# Changing an antibody Fv against a ParE-like toxin domain

The starting design is an antibody Fv, a pair of heavy and light variable domains, modelled against a ParE-like toxin domain-containing protein.

Starting design: VH: EVQLVESGGGVVQPGGSLRLSCAASGFAISDANTHWVRQAPGKGLEWVSVIKYDRGKKYYADSVKGRFSISRDDSKNSLYLQMNSLRTEDTALYYCAKKTLSLEPGHERLLSYLLVWGQGTTVTVSS VL: QSVLTQPPSASGTPGQRVTISCSGSSSNIGSFDVNWYQQLPGTAPKLLIYSNNIRASGVPDRFSGSKSGTSASLAISGLQSEDEADYYCAAPGDGGSEVFGGGTKLTVL

Target: MESRTTHSFRSAFAALPQEIQIRAQRAYHLFREDPGHPSLRFKKVAGLEKLYSVRIGLGYRALGVLEGSTIIWFWIGSHADYDRLI

In silico complex, binder last:
């Protein structure tokens, strides 16, 4: 599975605390090697076609859309913000 | 076509209980975040509660916590609001509403808004 | 009770431009998109504007929305008598709630 990020994702990522950025980079690399790794909790978001989430850790999550065999990460933020959106 | 129809409103005394129903059609209620929103006579809109599609997580306005319970029945495609320990300030027209989530093409942005509303059911709490 | 503040009323004459403000904070309008709802007398609310500035299906071009910092604005140009309604701004709250402003009653003189 190929993995890409949007400009909006990268902008949000750059605004995160440094320790969260480090965890997100680790999760991104792990996802590329093993998207099924238990720590990622990669899952489809019910009710929307092609929408997926992963856990970053420390109360953060990311959202991606699956287009063919490529997942495009477009959102990263706190779990509280995730709950407000989803 | 997507529709929501509320029922179960009526007149009750303070301290009483009432159960509101919202029948959904045109979508599976298990796939949506569905809300109760109320409007006291001559007043504005007040959000009351939501049941989330994701594992059925439930959230309540502070004004109703501990007294109201939201639920859904996926087999009947229906949303419910159990209202206990009712107070005169709970007098309102109660709407159910479906939150629409969609993805913006090309830029992959999540859009979220209450698109589908029912007609409301009236609850009157008076002596 | 509302964390979003709107003027309680607004008015204009046919053909005029009217704006309705919505003041919030960094935790709501400053961080999330704003929706606007129109409620005609005796009817359920109807989505008017979503994602700050996108008109819902069937909404005339004379309605527009904008957001700057922690404030949002609904503008109605070419005011018509049928625009007489209550208008609510809204933003996401905790747990995916919808936080409404107090509402603005628009009168067309």
């Amino acid at each position: 599975m190929e993995s890409r990020t949007t400009h909006s994702f990268r902008s949000a990522f750059a605004a995160l605390p440094q320790e969260i950025q480090i965890r997100a980079q680790r999760a991104y690399h792990l996802f590329r090697e093993d998207p099924g790794h238990p720590s990622l909790r990669f899952k489809k978001v019910a009710g929307l076609e092609k929408l997926y989430s992963v856990r970053i850790g420390l109360g953060y999550r990311a959202l991606g859309v699956l287009e063919g065999s490529t997942i495009i990460w477009f959102w990263i933020g706190s779990h509280a913000d995730y709950d407000r959106l989803i | 076509e997507v529709q929501l129809v509320e029922s179960g409103g009526g007149v009750v005394q303070p301290g009483g209980s009432l159960r509101l129903s919202c029948a959904a059609s045109g979508f599976a209620i298990s796939d949506a975040n569905t809300h109760w929103v109320r409007q006291a006579p001559g007043k504005g809109l007040e959000w009351v509660s939501v049941i989330k599609y994701d594992r059925g997580k439930k959230y309540y306005a502070d004004s109703v916590k501990g007294r109201f319970s939201i639920s859904r029945d996926d087999s009947k495609n229906s949303l419910y609001l159990q209202m206990n320990s009712l107070r005169t300030e709970d007098t309102a027209l109660y709407y159910c509403a479906k939150k629409t989530l969609s993805l913006e093409p090309g830029h992959e942005r999540l859009l979220s808004y209450l698109l589908v509303w029912g007609q409301g059911t009236t609850v009157t709490v008076s002596s | 009770q509302s964390v979003l503040t709107q003027p309680p009323s607004a008015s204009g004459t046919p053909g005029q431009r009217v704006t309705i403000s919505c003041s919030g904070s960094s935790s709501n309008i400053g961080s999330f998109d704003v929706n606007w709802y129109q409620q005609l007398p005796g009817t359920a609310p109807k989505l008017l504007i979503y994602s700050n500035n996108i008109r819902a299906s069937g909404v005339p071009d004379r309605f527009s929305g904008s957001k700057s910092g922690t404030s949002a604005s609904l503008a109605i140009s070419g005011l018509q008598s049928e625009d007489e309604a209550d208008y609510y701004c809204a933003a996401p709250g905790d747990g995916g709630s919808e936080v409404f402003g107090g509402g603005t009653k628009l009168t067309v003189l």

All structures and binding effects here are computed rather than measured, and may be mistaken. Numbering runs sequentially along each chain, not by an antibody scheme. Antibody residues are marked heavy or light, and unmarked residues belong to the target.

The heavy CDR3 lies on a hydrophobic surface, with heavy L101 against target L48, heavy L103 against V65 and F74, and heavy L110 against F74 and I86. Heavy Y53 rests on V45, A46 and I86.

Around the end of the target chain, contacts are more polar. Heavy N33 hydrogen-bonds to the I86 backbone, while heavy K52, heavy Y59 and light G96 bond to D83. Light F32 and light P92 press against R84, which forms a salt bridge with light D94.

Each mutant is compared with the parent sequence, meaning the best design so far.

## Heavy S102T/R109I and light G96A

Scoring of heavy S102T/R109I with light G96A places the mutant below the parent sequence in predicted binding. The two original heavy residues only graze the target, whereas light G96 bonds backbone to backbone with D83. A methyl group could disturb that close approach, but the mutant yields no reliable structure to check this against.

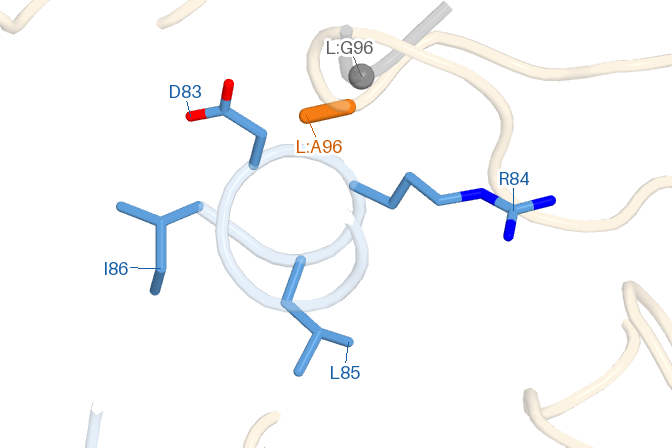
Light G96A near target D83, R84, L85 and I86, with the old side chain gray, the new one orange and target residues blue. Throughout, dashed lines are the polar contacts of just the one model drawn; a bond that most other predictions lack is treated as absent in the text.

## Heavy E108D and light I54K/D94S

Following heavy E108D and light I54K/D94S, predicted binding is essentially unaltered. Heavy D108 gains a hydrogen bond to S8, and light position 54 makes no lasting contact. Light S94 gives up the R84 salt bridge, and heavy Y59 loses its bond to D83. These effects may cancel, or each may be small.

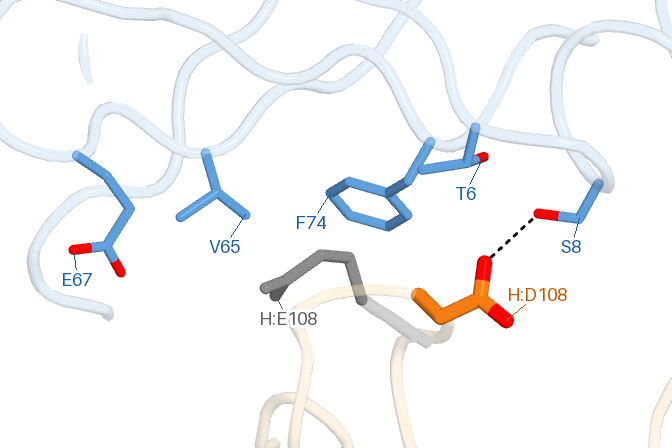
Heavy E108D with target T6, S8 and F74.

## Heavy R109G/L110F

Adding heavy R109G/L110F should make binding weaker. In the parent sequence, heavy R109 skims F74 while heavy L110 sits against F74 and I86. The larger ring may not fit, or glycine may loosen the loop, but the mutant cannot be placed on the target with confidence.

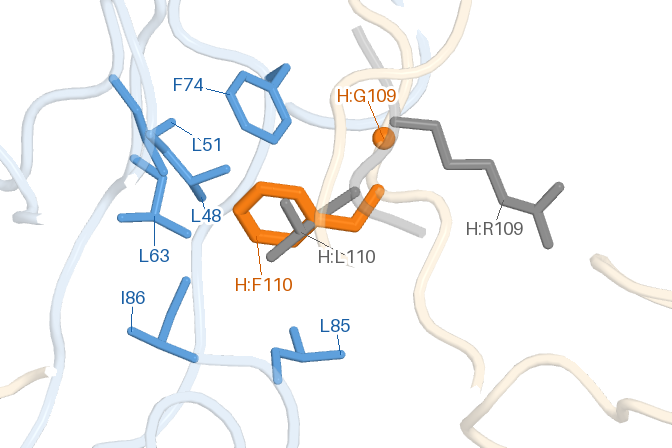
Heavy R109G/L110F with target L48, F74, L85 and I86.

## Heavy E108V and light S27G

Once heavy E108V and light S27G are made, the modelled interaction is preserved. Valine, like glutamate, only brushes F74, and heavy L103 slips off that ring. Light position 27 keeps its hydrogen bond to R84, which comes from the backbone and needs no side chain.

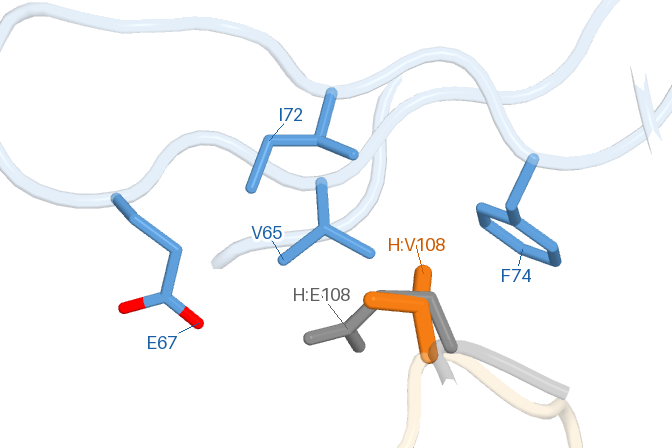
Heavy E108V with target V65, E67, I72 and F74.

## Light G95H

Scoring places light G95H above the parent sequence in predicted binding. This CDR3 glycine hardly reaches D83, but histidine hydrogen-bonds to it, while heavy Y59 loses its own bond there. As the only change, histidine earns the credit, probably because its ring offers a donor to the acidic residue. It is carried forward.

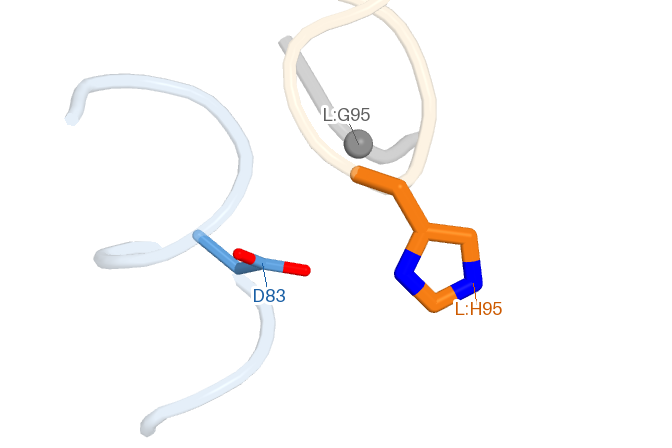
Light G95H with target D83.

## Heavy K52R

Following heavy K52R, computed binding stays about the same. Arginine keeps lysine's salt bridge and backbone hydrogen bond with D83, and also reaches the I86 backbone. However, light H95 loses its bond, heavy L103 leaves L48, and acidic heavy D54 comes close to D83, which may offset the gain.

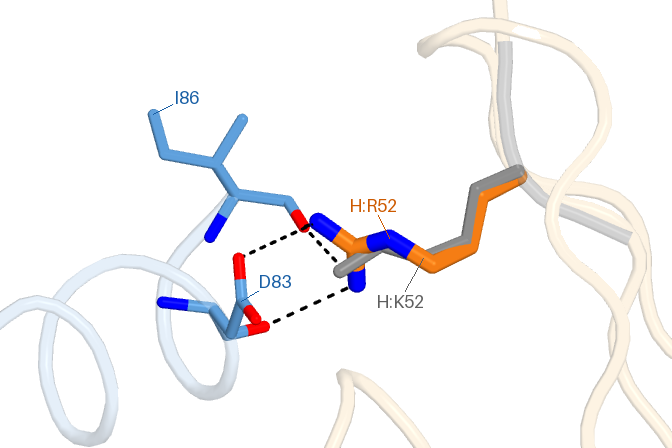
Heavy K52R with target D83 and I86.

## Heavy D31Q/H107N

Adding heavy D31Q/H107N should tighten binding. In CDR1, glutamine settles against A46, which aspartate only grazed, and heavy Y53 gains a hydrogen bond to the A46 backbone. In CDR3, asparagine abandons histidine's packing on V65 and E67 and its bond to E67. The new contacts point toward glutamine, but this mutant cannot separate the two changes. Both join the parent sequence.

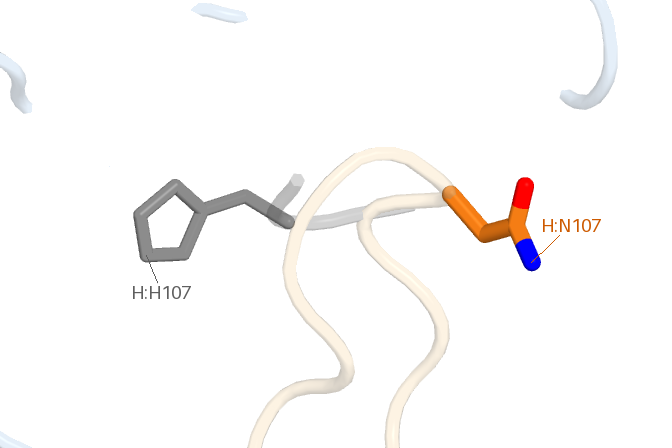
Heavy H107N, with the old binder laid onto the new pose and no target residue close enough to draw.

## Heavy Q31D/E108F

With heavy Q31D/E108F, the interaction is predicted to match that of the parent sequence. Heavy E108 rests only on T6, whereas phenylalanine spreads over T6, V65, E67, I72 and F74. The restored heavy D31 trades A46 packing for a backbone bond to G47. Heavy Y53 also loses its bond to A46, and heavy L110 leaves F74, so losses may mask a useful ring. Neither change is kept from this mutant.

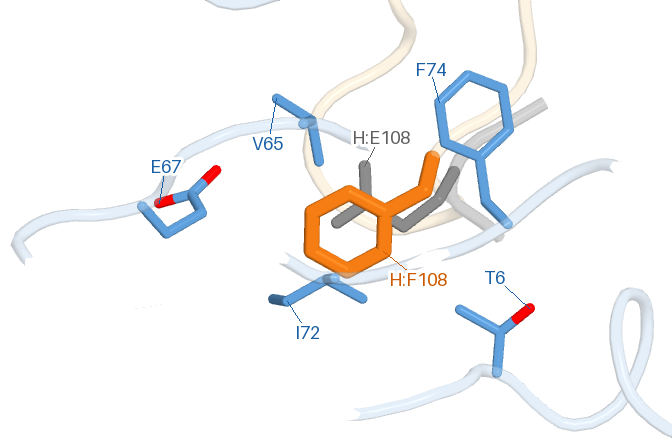
Heavy E108F with target T6, V65, E67, I72 and F74.

## Heavy K57R/E108F and light F32I

Heavy K57R/E108F with light F32I scores above the parent sequence in predicted binding. Heavy F108 covers the same largely hydrophobic patch, now with heavy Q31 retained. Heavy R57 forms a salt bridge with D83, where lysine had no stable contact, and heavy L110 shifts from F74 to L85.

Light I32 keeps phenylalanine's contact with R84 but not those with D81 and L85, and hydrogen bonds from heavy Y53 and light S27 disappear. The added ring and charge pair plausibly outweigh these losses. All three changes are carried forward.

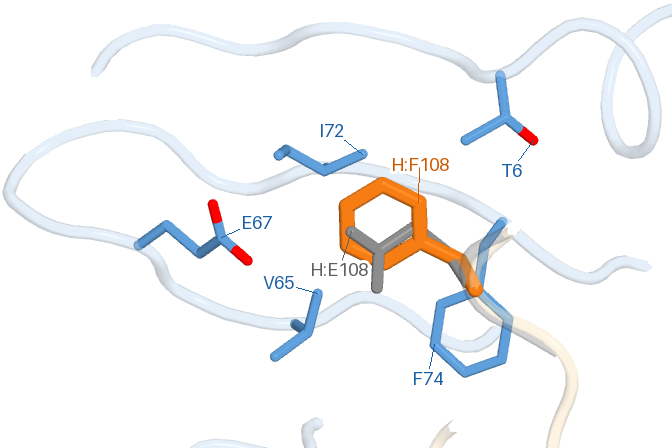
Heavy E108F among target T6, V65, E67, I72 and F74.

## Heavy K99L

Following heavy K99L, predicted binding is little changed. Lysine has no lasting contact and leucine merely brushes L85, while heavy N33 loses its bond to I86. The new hydrophobic side chain seems too far away to help.

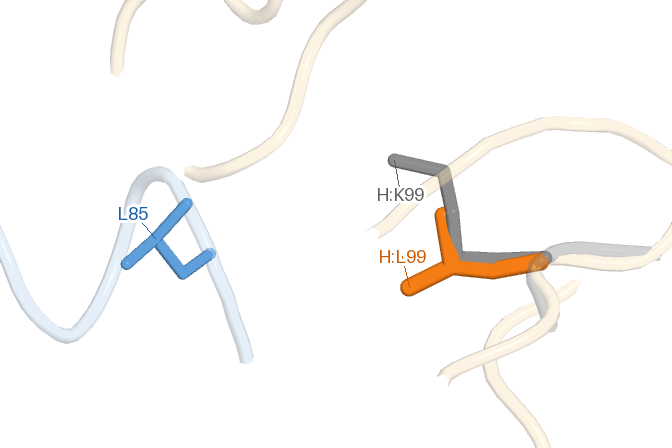
Heavy K99L with target L85.

## Heavy I29V

Adding heavy I29V should make no real difference to binding. Neither side chain engages the target from this CDR1 position, and the other contacts hold.

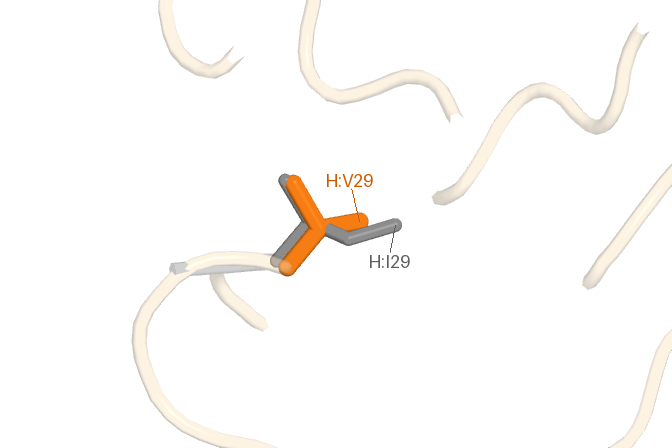
Heavy I29V, with no target residue near enough to draw.

## Heavy F108E and light D33N/H95G

Once heavy F108E and light D33N/H95G are made, the modelled interaction is undermined. Glutamate keeps T6 and bonds to S8, but surrenders the rest of the ring's patch. Light G95 loses histidine's bond to D83, and light position 33 stays out of contact. Undoing two adopted changes probably explains the decline, despite new contacts from heavy L101 and heavy N107.

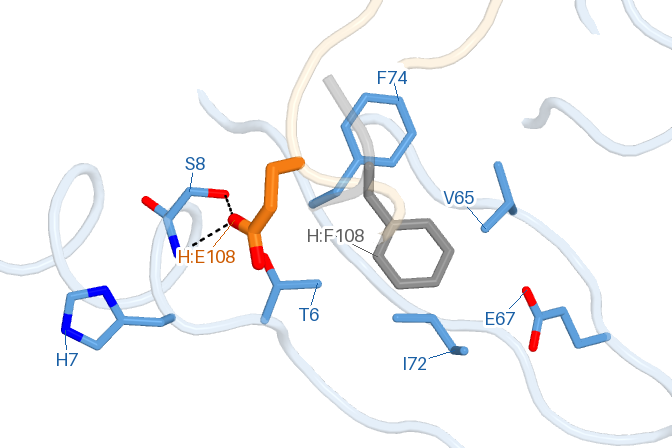
Heavy F108E with target T6, S8, V65, I72 and F74.

## Light P92F/D94P/G96Q

Scoring puts light P92F/D94P/G96Q below the parent sequence in predicted binding. Target R84 loses its salt bridge and its packing against light positions 92 and 32. Glutamine reaches L85 and I86 but lacks glycine's backbone bond to D83. Any of these changes could reshape the light CDR3.

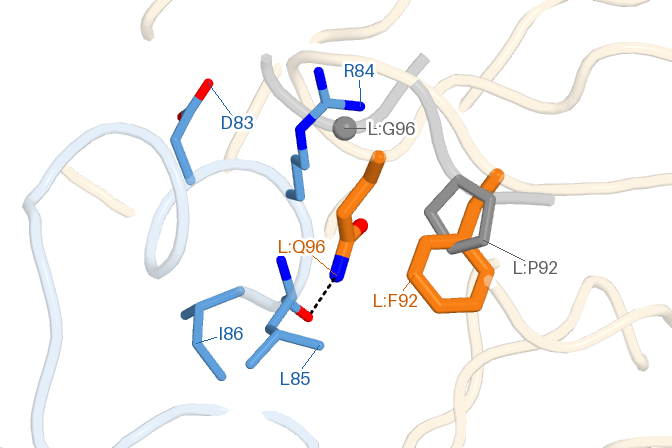
Light P92F/G96Q with target D83, R84, L85 and I86.

## Heavy Q31D/R55E and light G96Q

Following heavy Q31D/R55E and light G96Q, predicted binding is greatly reduced. Light Q96 again exchanges the D83 backbone bond for contacts further along the target. Heavy D31 still lies against A46. Heavy position 55 has no stable contact before or after, but neighboring heavy D54 loses its salt bridge with K43. Both the added negative charge and the loss of glycine may contribute.

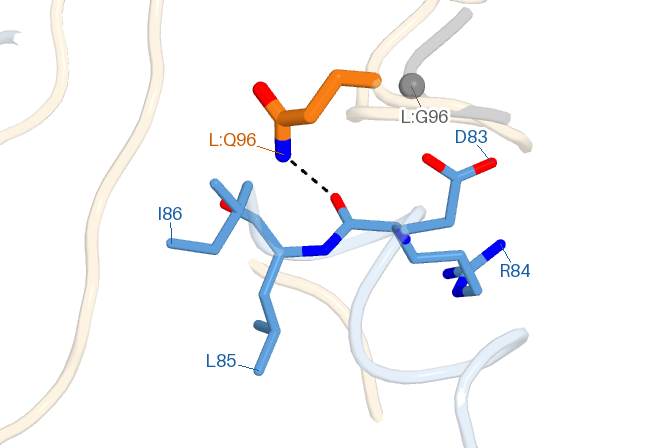
Light G96Q with target D83, R84, L85 and I86.

## Light D94P

Adding light D94P alone should leave binding about the same. Proline replaces the salt bridge with packing against R84. That charge pair therefore seems dispensable, which shifts suspicion for light P92F/D94P/G96Q toward the other two changes.

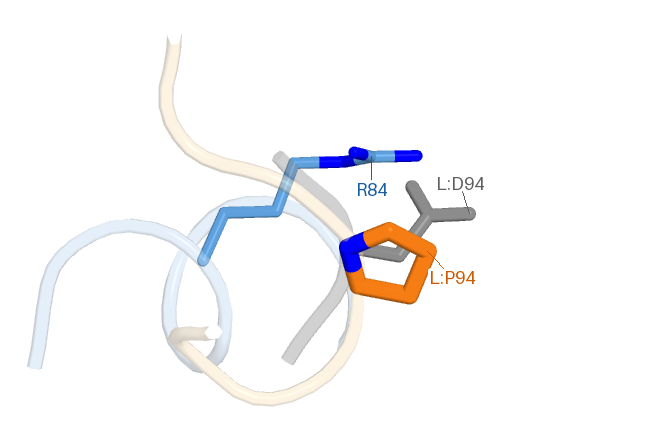
Light D94P with target R84.

## Heavy N33Q/K52T and light I32P

Once heavy N33Q/K52T and light I32P are made, the computed interaction is severely weakened. Short, neutral threonine touches D83 but loses lysine's salt bridge and its bonds to the D83 and I86 backbones. Heavy Q33 bonds to both backbones, apparently without compensating. Light P32 leaves R84, and light G96 loses its bond to D83. Disruption around D83 is a likely cause.

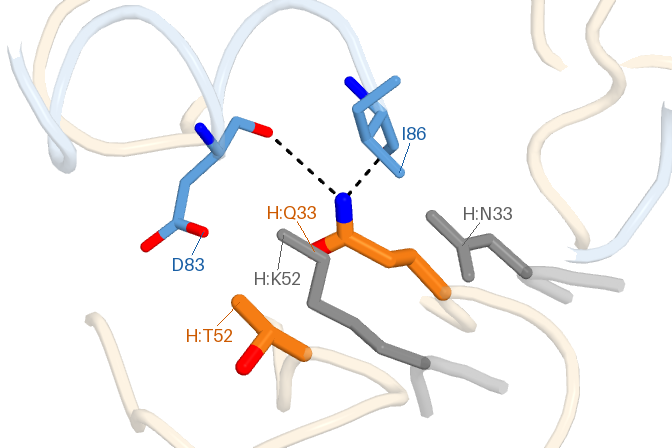
Heavy N33Q/K52T with target D83 and I86.

## Heavy D54Y and light I32E/D94L

Heavy D54Y with light I32E/D94L scores far below the parent sequence in predicted binding. Tyrosine trades the K43 salt bridge for contact with H79, and heavy R57 loses its bridge to D83. Both new light residues scarcely reach R84, and light P92 no longer rests on it. Since light D94 can be replaced without evident cost, the wider losses probably matter more than its charge.

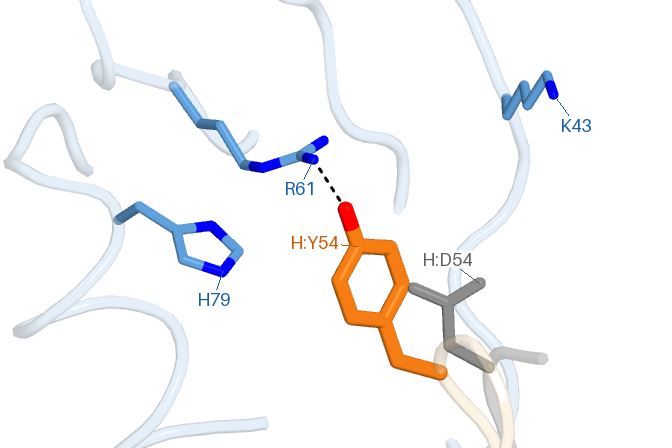
Heavy D54Y with target K43, R61 and H79.

## Heavy Q31N/Y53K/L103F

Following heavy Q31N/Y53K/L103F, binding is expected to fall. Asparagine moves the contact from A46 to G47, and lysine keeps A46 but loses tyrosine's packing on I86. Heavy F103 meets V65 and F74 just as leucine does, while heavy F108 leaves E67. Losing the tyrosine ring or crowding the hydrophobic patch could be responsible.

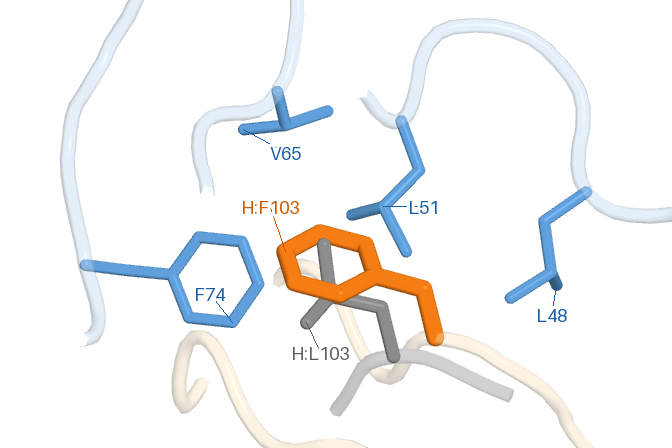
Heavy L103F with target L48, L51, V65 and F74.

## The resulting design

The best design carries heavy D31Q/K57R/H107N/E108F and light F32I/G95H. It is predicted to bind far better than the start, with a confidently modelled interface.

Final sequence: VH: EVQLVESGGGVVQPGGSLRLSCAASGFAISQANTHWVRQAPGKGLEWVSVIKYDRGRKYYADSVKGRFSISRDDSKNSLYLQMNSLRTEDTALYYCAKKTLSLEPGNFRLLSYLLVWGQGTTVTVSS VL: QSVLTQPPSASGTPGQRVTISCSGSSSNIGSIDVNWYQQLPGTAPKLLIYSNNIRASGVPDRFSGSKSGTSASLAISGLQSEDEADYYCAAPGDHGSEVFGGGTKLTVL

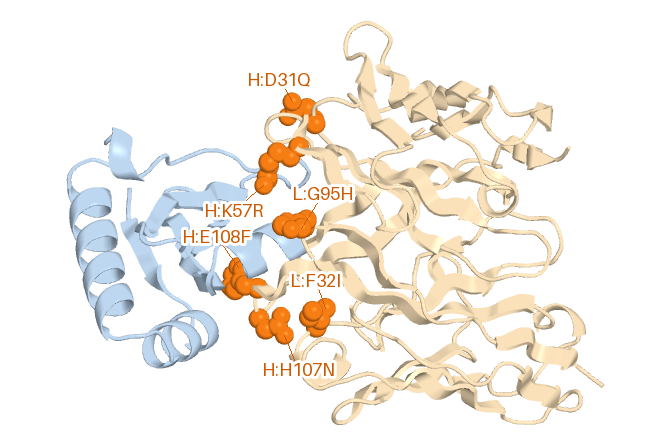
The final complex, with the target pale blue, the binder pale orange and side chains that differ from the start as orange spheres.

## What this target wants from a binder

The predictions favor positive charges and hydrogen-bond donors around target D83, supplied by heavy K52, heavy R57 and light H95. Only the histidine's benefit is shown in isolation. They also favor glycine at light 96 for its backbone bond, and an acid at heavy 54 facing K43.

On the hydrophobic surface, the favored arrangement has leucines at heavy 101, 103 and 110 and an aromatic ring at heavy 108 over V65, I72 and F74. Heavy Q31 and heavy Y53 cover A46, with the tyrosine also reaching I86. Target R84 appears well served by nonpolar packing from light I32 and light P92, while light 94 need not be charged.

The predictions argue against enlarging light G96, stripping the charge from heavy 52 or 54, or removing several R84 contacts together, although each warning comes from combined changes. Extra hydrogen bonds offer little predicted gain when they displace established contacts.